# Mutating a nanobody against a Burkholderiaceae nucleic acid binding protein

A leucine on a loop of the target, a nucleic acid binding protein from Burkholderiaceae, is the landmark of this site: all three CDR loops of the starting nanobody lean against it. The structures and binding outcomes described here are computed predictions, and none has been measured.

Target sequence: MKKTMFLALALFIASTASGAAELKITAAAMASQYDSESDAASKFTDKPLALTGKLLSLESGLTDDDVVGKLGDDPDTAVRVSFADKASADKVRPRIGQKVTLHCFGAYSTTYPAATDCKFR

Starting nanobody: QWQLVESGGGLVQAGGSLRLSCTASGFTFRRYIMGWYRQTAGNEREWVAWISTSGRTKYADSVKGRFTISRDNAKNTVYLQMNSLKPEDTAVYYCAAREAGALFGDEPLYWGQGTPVTVSS

Computed backbone of the complex, before any changes:
Amino acid sequence: MKKTMFLALALFIASTASGAAELKITAAAMASQYDSESDAASKFTDKPLALTGKLLSLESGLTDDDVVGKLGDDPDTAVRVSFADKASADKVRPRIGQKVTLHCFGAYSTTYPAATDCKFR
Amino acid sequence: QWQLVESGGGLVQAGGSLRLSCTASGFTFRRYIMGWYRQTAGNEREWVAWISTSGRTKYADSVKGRFTISRDNAKNTVYLQMNSLKPEDTAVYYCAAREAGALFGDEPLYWGQGTPVTVSS
């Protein structure tokens, strides 16, 4: 009796496979799309990202122990990255000024490109 | 398409308690920083509390120890438990959402319509 497993398995497989694929993109390319495309925010929202760019800064966010990075070429157009935890932010701190790759999920924003739950390595 | 709907406001005696709720739809709630603001007549909105995607919190000094923000990601709902209420807490309370990477100088991305709270002597 294998009929029920097929239907349920197909739904699970389709869901996990679609949701697990990372979009590889540079911070500059992501920021450029936000600047030029009206649907950029919805394109990136909730998408898993492998996001590469120069880490310009780490700053305190809205809540205690929250850390926000700026990733890109210019602080005013950079992708804003929020880290999954303080440990993830601390691992990347020595690399301020350097090119890094972060693994994140896109977030919706009309004012700046944004990513959340970011991890370094 | 997105929506934030506050509820739980009303009339309460000084020293009493009230629990506000804000239910979200049209965006992936768990990836957003949620917060509460309040506004008295003739004044600008005043920040009250934030809660991060991972549950970290921050409060305005005027409410620390009396108010507790919490979230239930399964219900797409953020709460404000208000204890030891004072007449000075009388305001319209607004739910707000911020994407990852928000800094204190930024405006919230989404606002609710507000729920009035009156604290009588």

Numbering is sequential along each chain, not an antibody scheme, making that leucine Leu62. Each step mutates the nanobody and is compared with the reference, the best design so far.

## Aspartate in place of Leu103

Leu103, in CDR3, rests against the target's Glu59 and Val68. With aspartate there, predicted affinity is lower, and the starting design remains the reference. The variant cannot be placed reliably on the target. It probably loses nonpolar contact with Val68 while bringing a negative charge close to Glu59.

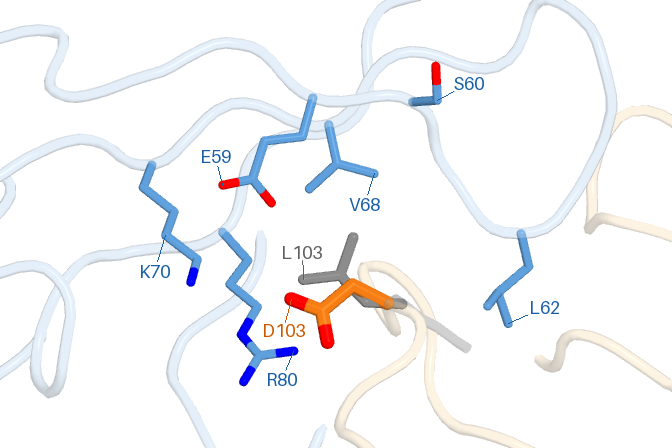
Aspartate (orange) in place of Leu103 (gray), with target residues including Glu59 and Val68 in blue. The close-ups each come from a single predicted structure, whose polar contacts are dashed; only those that persist from model to model count as bonds in the text.

## Lysine in place of Arg56

Arg56, in CDR2, lies against the target's Asp65. Lysine is predicted to be harmless but no better, and is not kept. It holds the contact and adds a salt bridge to Asp65, so a new salt bridge in a model need not bring a gain.

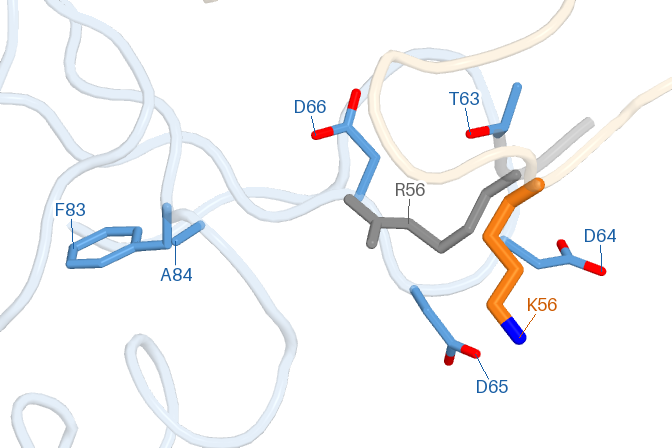
Lysine in place of Arg56, with the target's Asp64, Asp65 and Asp66.

## Tryptophan in place of Glu99

Glu99, in CDR3, touches and hydrogen-bonds to the target's Ser109. The predicted effect of tryptophan is negative, so glutamate stays. No dependable pose emerges, but a bulky aromatic ring is likely a poor substitute for a carboxylate beside this polar loop.

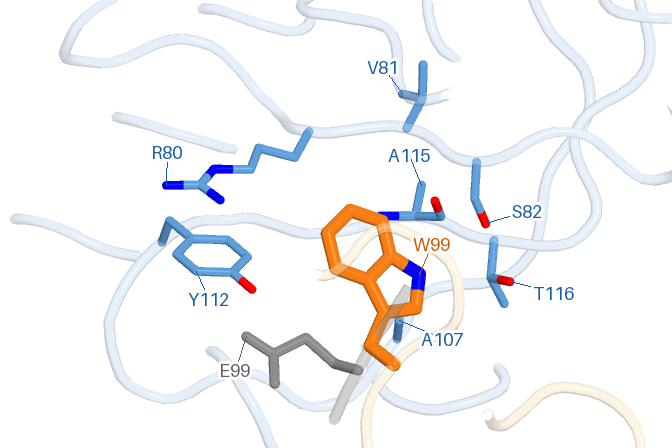
Tryptophan in place of Glu99, with the target's Arg80, Ala107 and Tyr112.

## Lysine in place of Gly101, tyrosine in place of Leu109

In CDR3, the backbone of Gly101 hydrogen-bonds to the target's Arg80, while Leu109 only grazes the target's Tyr108 and Thr110. The pair is predicted to be harmful and is dropped. The modelled complex is too uncertain to read. Lysine might crowd or repel Arg80, though neither mutation is tested alone.

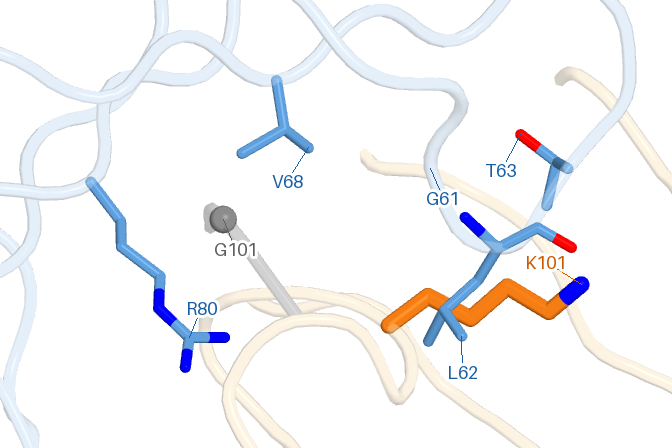
Lysine in place of Gly101, overlaid on the earlier design's pose, with the target's Leu62, Val68 and Arg80.

## Arginine in place of Leu103

This step puts a positive charge where Leu103 meets the target's Glu59 and Val68. Predicted affinity is lower, and leucine stays. The variant has no trustworthy pose. Since both charges fare poorly, nonpolar contact probably matters more here than pairing with Glu59.

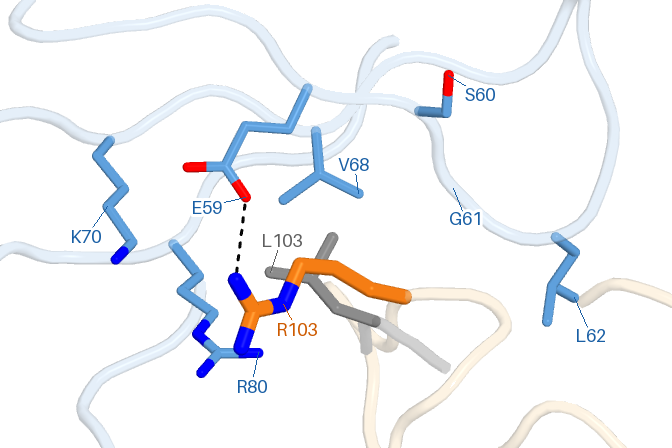
Arginine in place of Leu103, with the target's Glu59, Val68 and Lys70.

## Lysine in place of Ala102

Ala102, in CDR3, touches the target's Leu62, and its backbone hydrogen-bonds to the target's Tyr112. Lysine has a negative predicted effect and is discarded. Its contacts cannot be assigned with confidence; a long, charged side chain may not fit where the loop runs so close to the target.

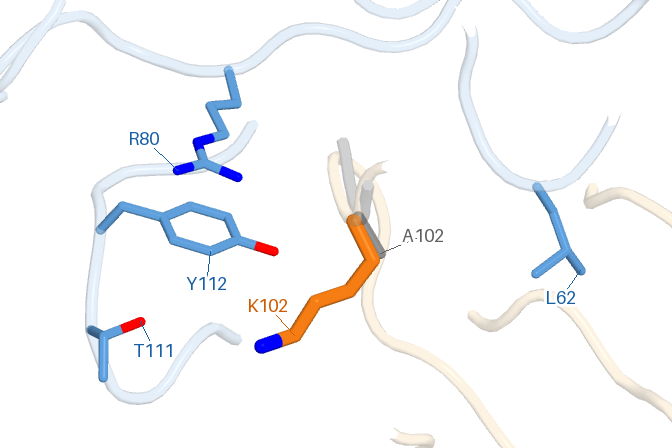
Lysine in place of Ala102, with the target's Leu62, Arg80 and Tyr112.

## Asparagine in place of Arg56

A short, neutral amide replaces the arginine that lies against the target's Asp65. Predicted affinity is higher, and this variant becomes the reference. Asn56 hydrogen-bonds to the target's Asp66. Given that lysine made no difference, a compact polar group may suit this acidic loop better than a long cation.

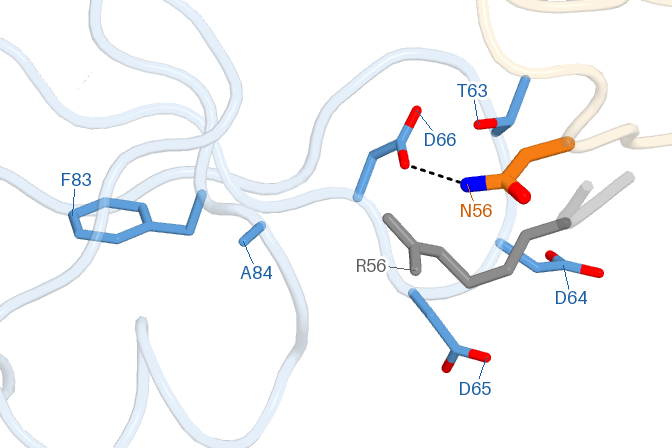
Asparagine in place of Arg56, with the target's Asp64, Asp65 and Asp66.

## Serine in place of Phe104

The ring of Phe104, in CDR3, sits against the target's Leu62. With serine, predicted affinity is about the same, and the reference stands. Ser104 hardly reaches Leu62, which suggests that the ring contributes little on balance.

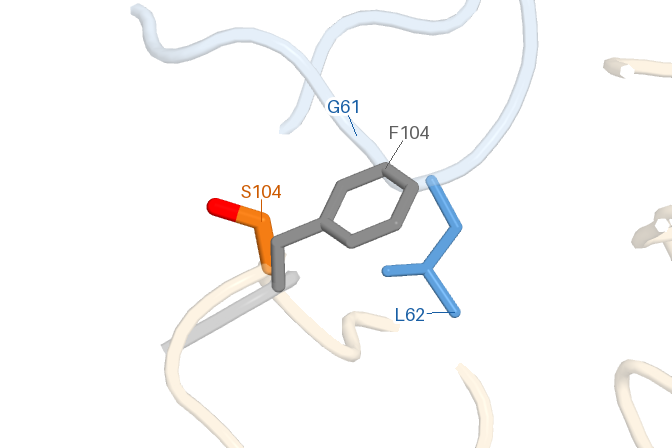
Serine in place of Phe104, with the target's Gly61 and Leu62.

## Leucine in place of Arg98, proline in place of Phe104

Arg98 and Phe104, both in CDR3, contact the target's Leu62. The predicted effect is strongly positive, and both mutations enter the reference. Leu98 and Pro104 still touch Leu62, so the contacts alone do not explain the gain. Removing a charge beside a nonpolar residue may help, and proline may stiffen the loop, but their shares cannot be separated.

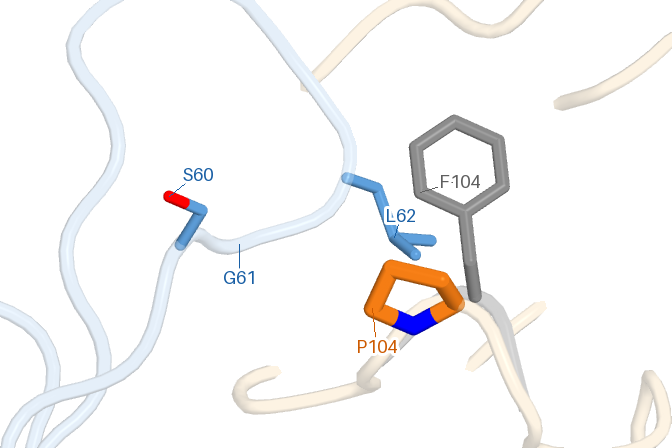
Proline in place of Phe104, with the target's Ser60, Gly61 and Leu62.

## Leucine in place of Ile33, valine in place of Ala100

Ile33, in CDR1, touches the target's Leu62, and the backbone of Ala100, in CDR3, hydrogen-bonds to the target's Tyr112. Together the mutations are predicted to be helpful, and both are carried forward. Those contacts persist, and Val100 also reaches the target's Ala107. That extra nonpolar contact is a plausible cause, although Leu33 may contribute too.

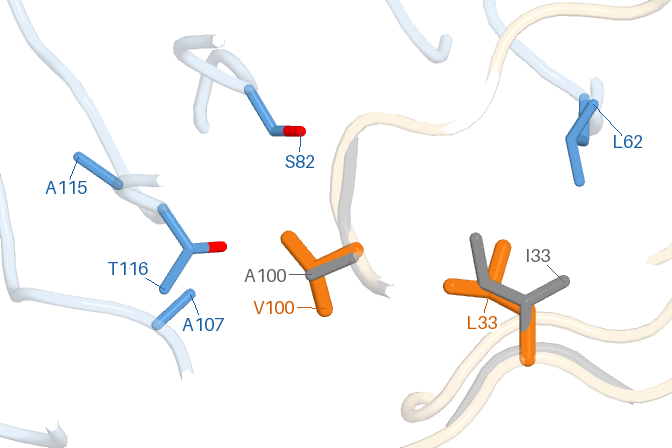
Valine in place of Ala100 and leucine in place of Ile33, with the target's Leu62, Ala107 and Thr116.

## Valine in place of Ile51

Ile51, in CDR2, just brushes the target's Thr63. The predicted effect of valine is neutral, and it is not adopted. Val51 has no consistent contact with the target, so the position seems peripheral to the interface.

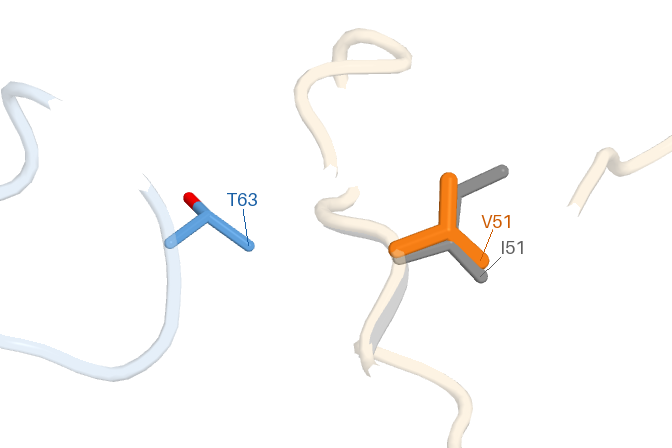
Valine in place of Ile51, with the target's Thr63.

## Isoleucine in place of Leu103

An isomer replaces the leucine resting on the target's Glu59 and Val68. It is predicted to be harmless, with no gain, so the reference keeps leucine. Ile103 touches the same residues. Set beside aspartate and arginine, this suggests that nonpolar character matters more than exact branching.

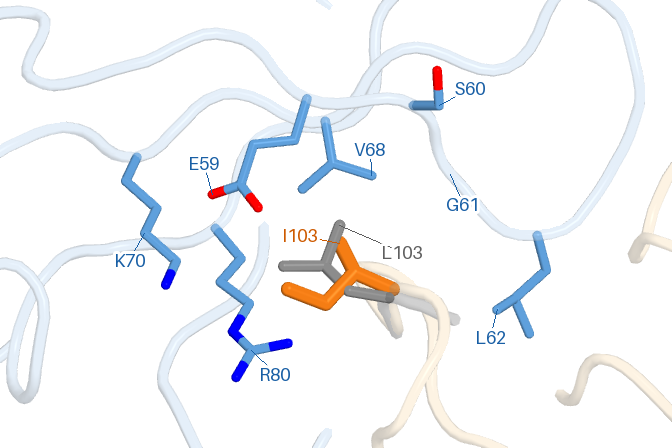
Isoleucine in place of Leu103, with the target's Glu59 and Val68.

## Serine in place of Glu99, asparagine in place of Ala102

In the current reference, Glu99 hydrogen-bonds to the target's Ser109, Thr110 and Thr111, including the backbone of both threonines. Ala102 touches the target's Leu62, and both nanobody residues bond through their backbones to the target's Tyr112. Predicted affinity is lower for the pair, and neither mutation is kept.

Ser99 instead bonds to the backbone of the target's Tyr108 and touches Tyr112, while Asn102 keeps alanine's contacts and adds a bond to Tyr112. The nanobody's Val100 loses its hold on Ala107 and Tyr112, though its Trp2, Thr28 and Arg31 gain contacts elsewhere. Losing the glutamate's network is a likely cost, but asparagine may share the blame.

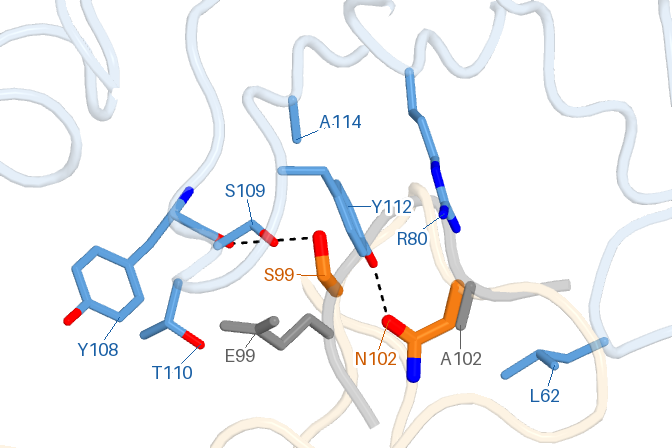
Serine in place of Glu99 and asparagine in place of Ala102, with the target's Leu62, Tyr108, Ser109 and Tyr112.

## Tryptophan in place of Tyr32, arginine in place of Glu99

Tyr32, in CDR1, skims the target's Tyr108, while Glu99 holds the target loop from Ser109 to Tyr112. This combination is predicted to be very harmful, and the reference is unchanged. Trp32 settles against Tyr108. Arg99 touches Ser109 and Tyr112 but hydrogen-bonds only to Thr111. Arginine's side chain donates hydrogen bonds where glutamate's accepts them, which probably undoes the network, though an effect of Trp32 cannot be excluded.

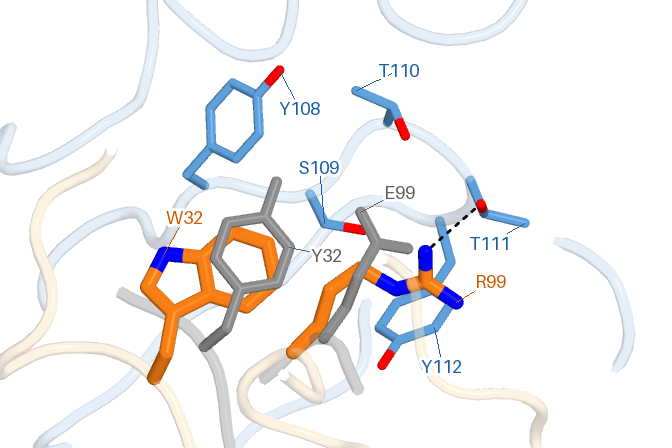
Arginine in place of Glu99 and tryptophan in place of Tyr32, with the target's Tyr108 through Tyr112.

## Alanine in place of Leu98

This step trims the leucine introduced earlier, which contacts the target's Leu62. The predicted effect is positive, and Ala98 joins the reference. It scarcely touches Leu62, but in CDR2, Thr57 gains a backbone-to-backbone hydrogen bond with the target's Asp64, and Lys58 now lies against that aspartate. Less bulk may let the target loop settle closer to CDR2.

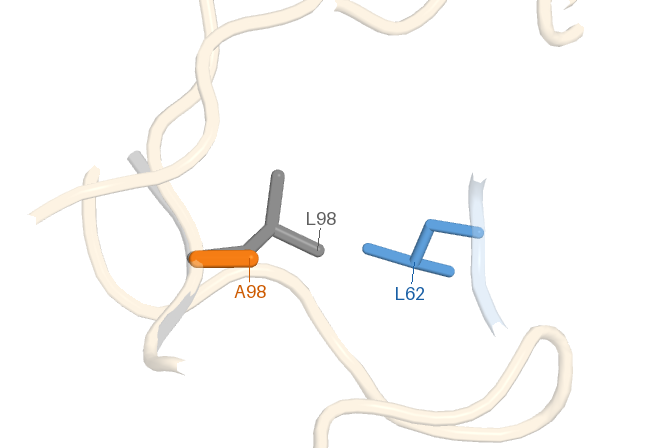
Alanine in place of Leu98, with the target's Leu62.

## Tyrosine in place of Trp50

Trp50, in CDR2, flanks the target's Leu62. Tyrosine leaves predicted affinity essentially unchanged and is not taken up. Tyr50 keeps the contact, and the nanobody's Ser52 comes against the target's Thr63. Either aromatic ring appears able to cover this side of the leucine.

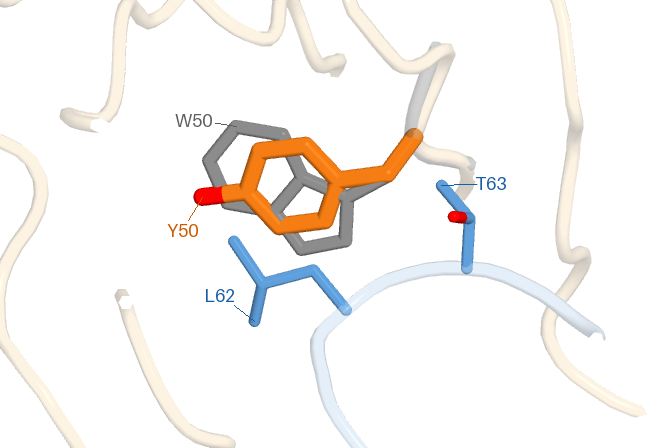
Tyrosine in place of Trp50, with the target's Leu62 and Thr63.

## Methionine in place of Ser52

Ser52, in CDR2, makes only glancing contact with the target's Thr63. With methionine, predicted affinity is much lower, so serine stays. Met52 presses on the target's Thr63 and Asp66, and the nanobody's Lys58 gains a salt bridge to Asp64. However, Thr57 loses its backbone bond to Asp64, and Lys58 leaves Leu62. The longer side chain probably pushes the target loop out of its close fit.

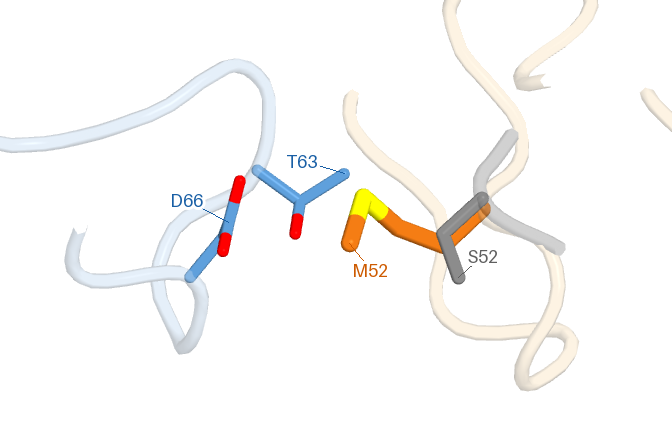
Methionine in place of Ser52, with the target's Thr63 and Asp66.

## The resulting design

The best design is the reference reached with alanine at position 98. It carries leucine in place of Ile33, asparagine in place of Arg56, alanine in place of Arg98, valine in place of Ala100 and proline in place of Phe104. Its predicted affinity is much higher than the starting nanobody's, and its interface is modelled with confidence.

Final sequence: QWQLVESGGGLVQAGGSLRLSCTASGFTFRRYLMGWYRQTAGNEREWVAWISTSGNTKYADSVKGRFTISRDNAKNTVYLQMNSLKPEDTAVYYCAAAEVGALPGDEPLYWGQGTPVTVSS

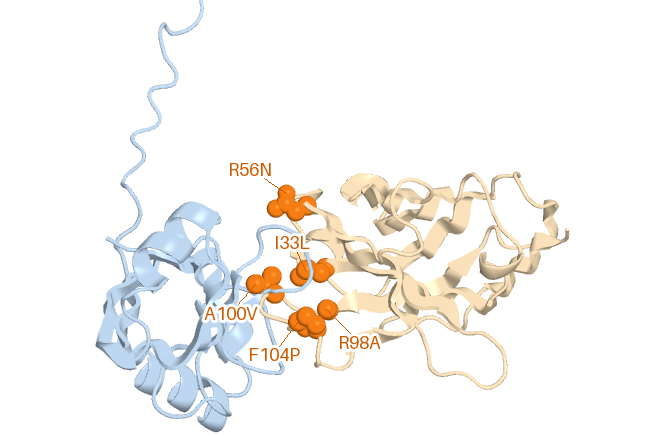
The whole final complex, with the target in pale blue, the nanobody in pale orange and the side chains that differ from the start as orange spheres.

## What this target wants from a binder

The predictions favor a largely nonpolar cradle for the target's Leu62, formed by the nanobody's Leu33, Trp50, Ala102 and Pro104, with Lys58 alongside. Tyrosine serves about equally at position 50, and alanine is preferred to leucine at 98. Leu33, Val100 and Pro104 each arrive in a paired step, so their individual value is uncertain.

In CDR3, they favor glutamate at 99 to bond with the target's Ser109 through Thr111, and leucine or isoleucine at 103 against the target's Glu59 and Val68. Between these, compact Val100, Gly101 and Ala102 offer their backbones to the target's Tyr112 and Arg80, and the nanobody's Asp106 pairs with that arginine. In CDR1, Arg31 forms a salt bridge with the target's Asp46.

In CDR2, they favor a small residue at 52, backbone pairing of Thr57 with the target's Asp64, and asparagine at 56, although its bond to Asp66 is not among the final contacts.

The predictions argue against charge at 103, lysine at 102 and methionine at 52. Every variant that replaces Glu99 or Gly101 also has lower predicted affinity, though most of these carry a second mutation.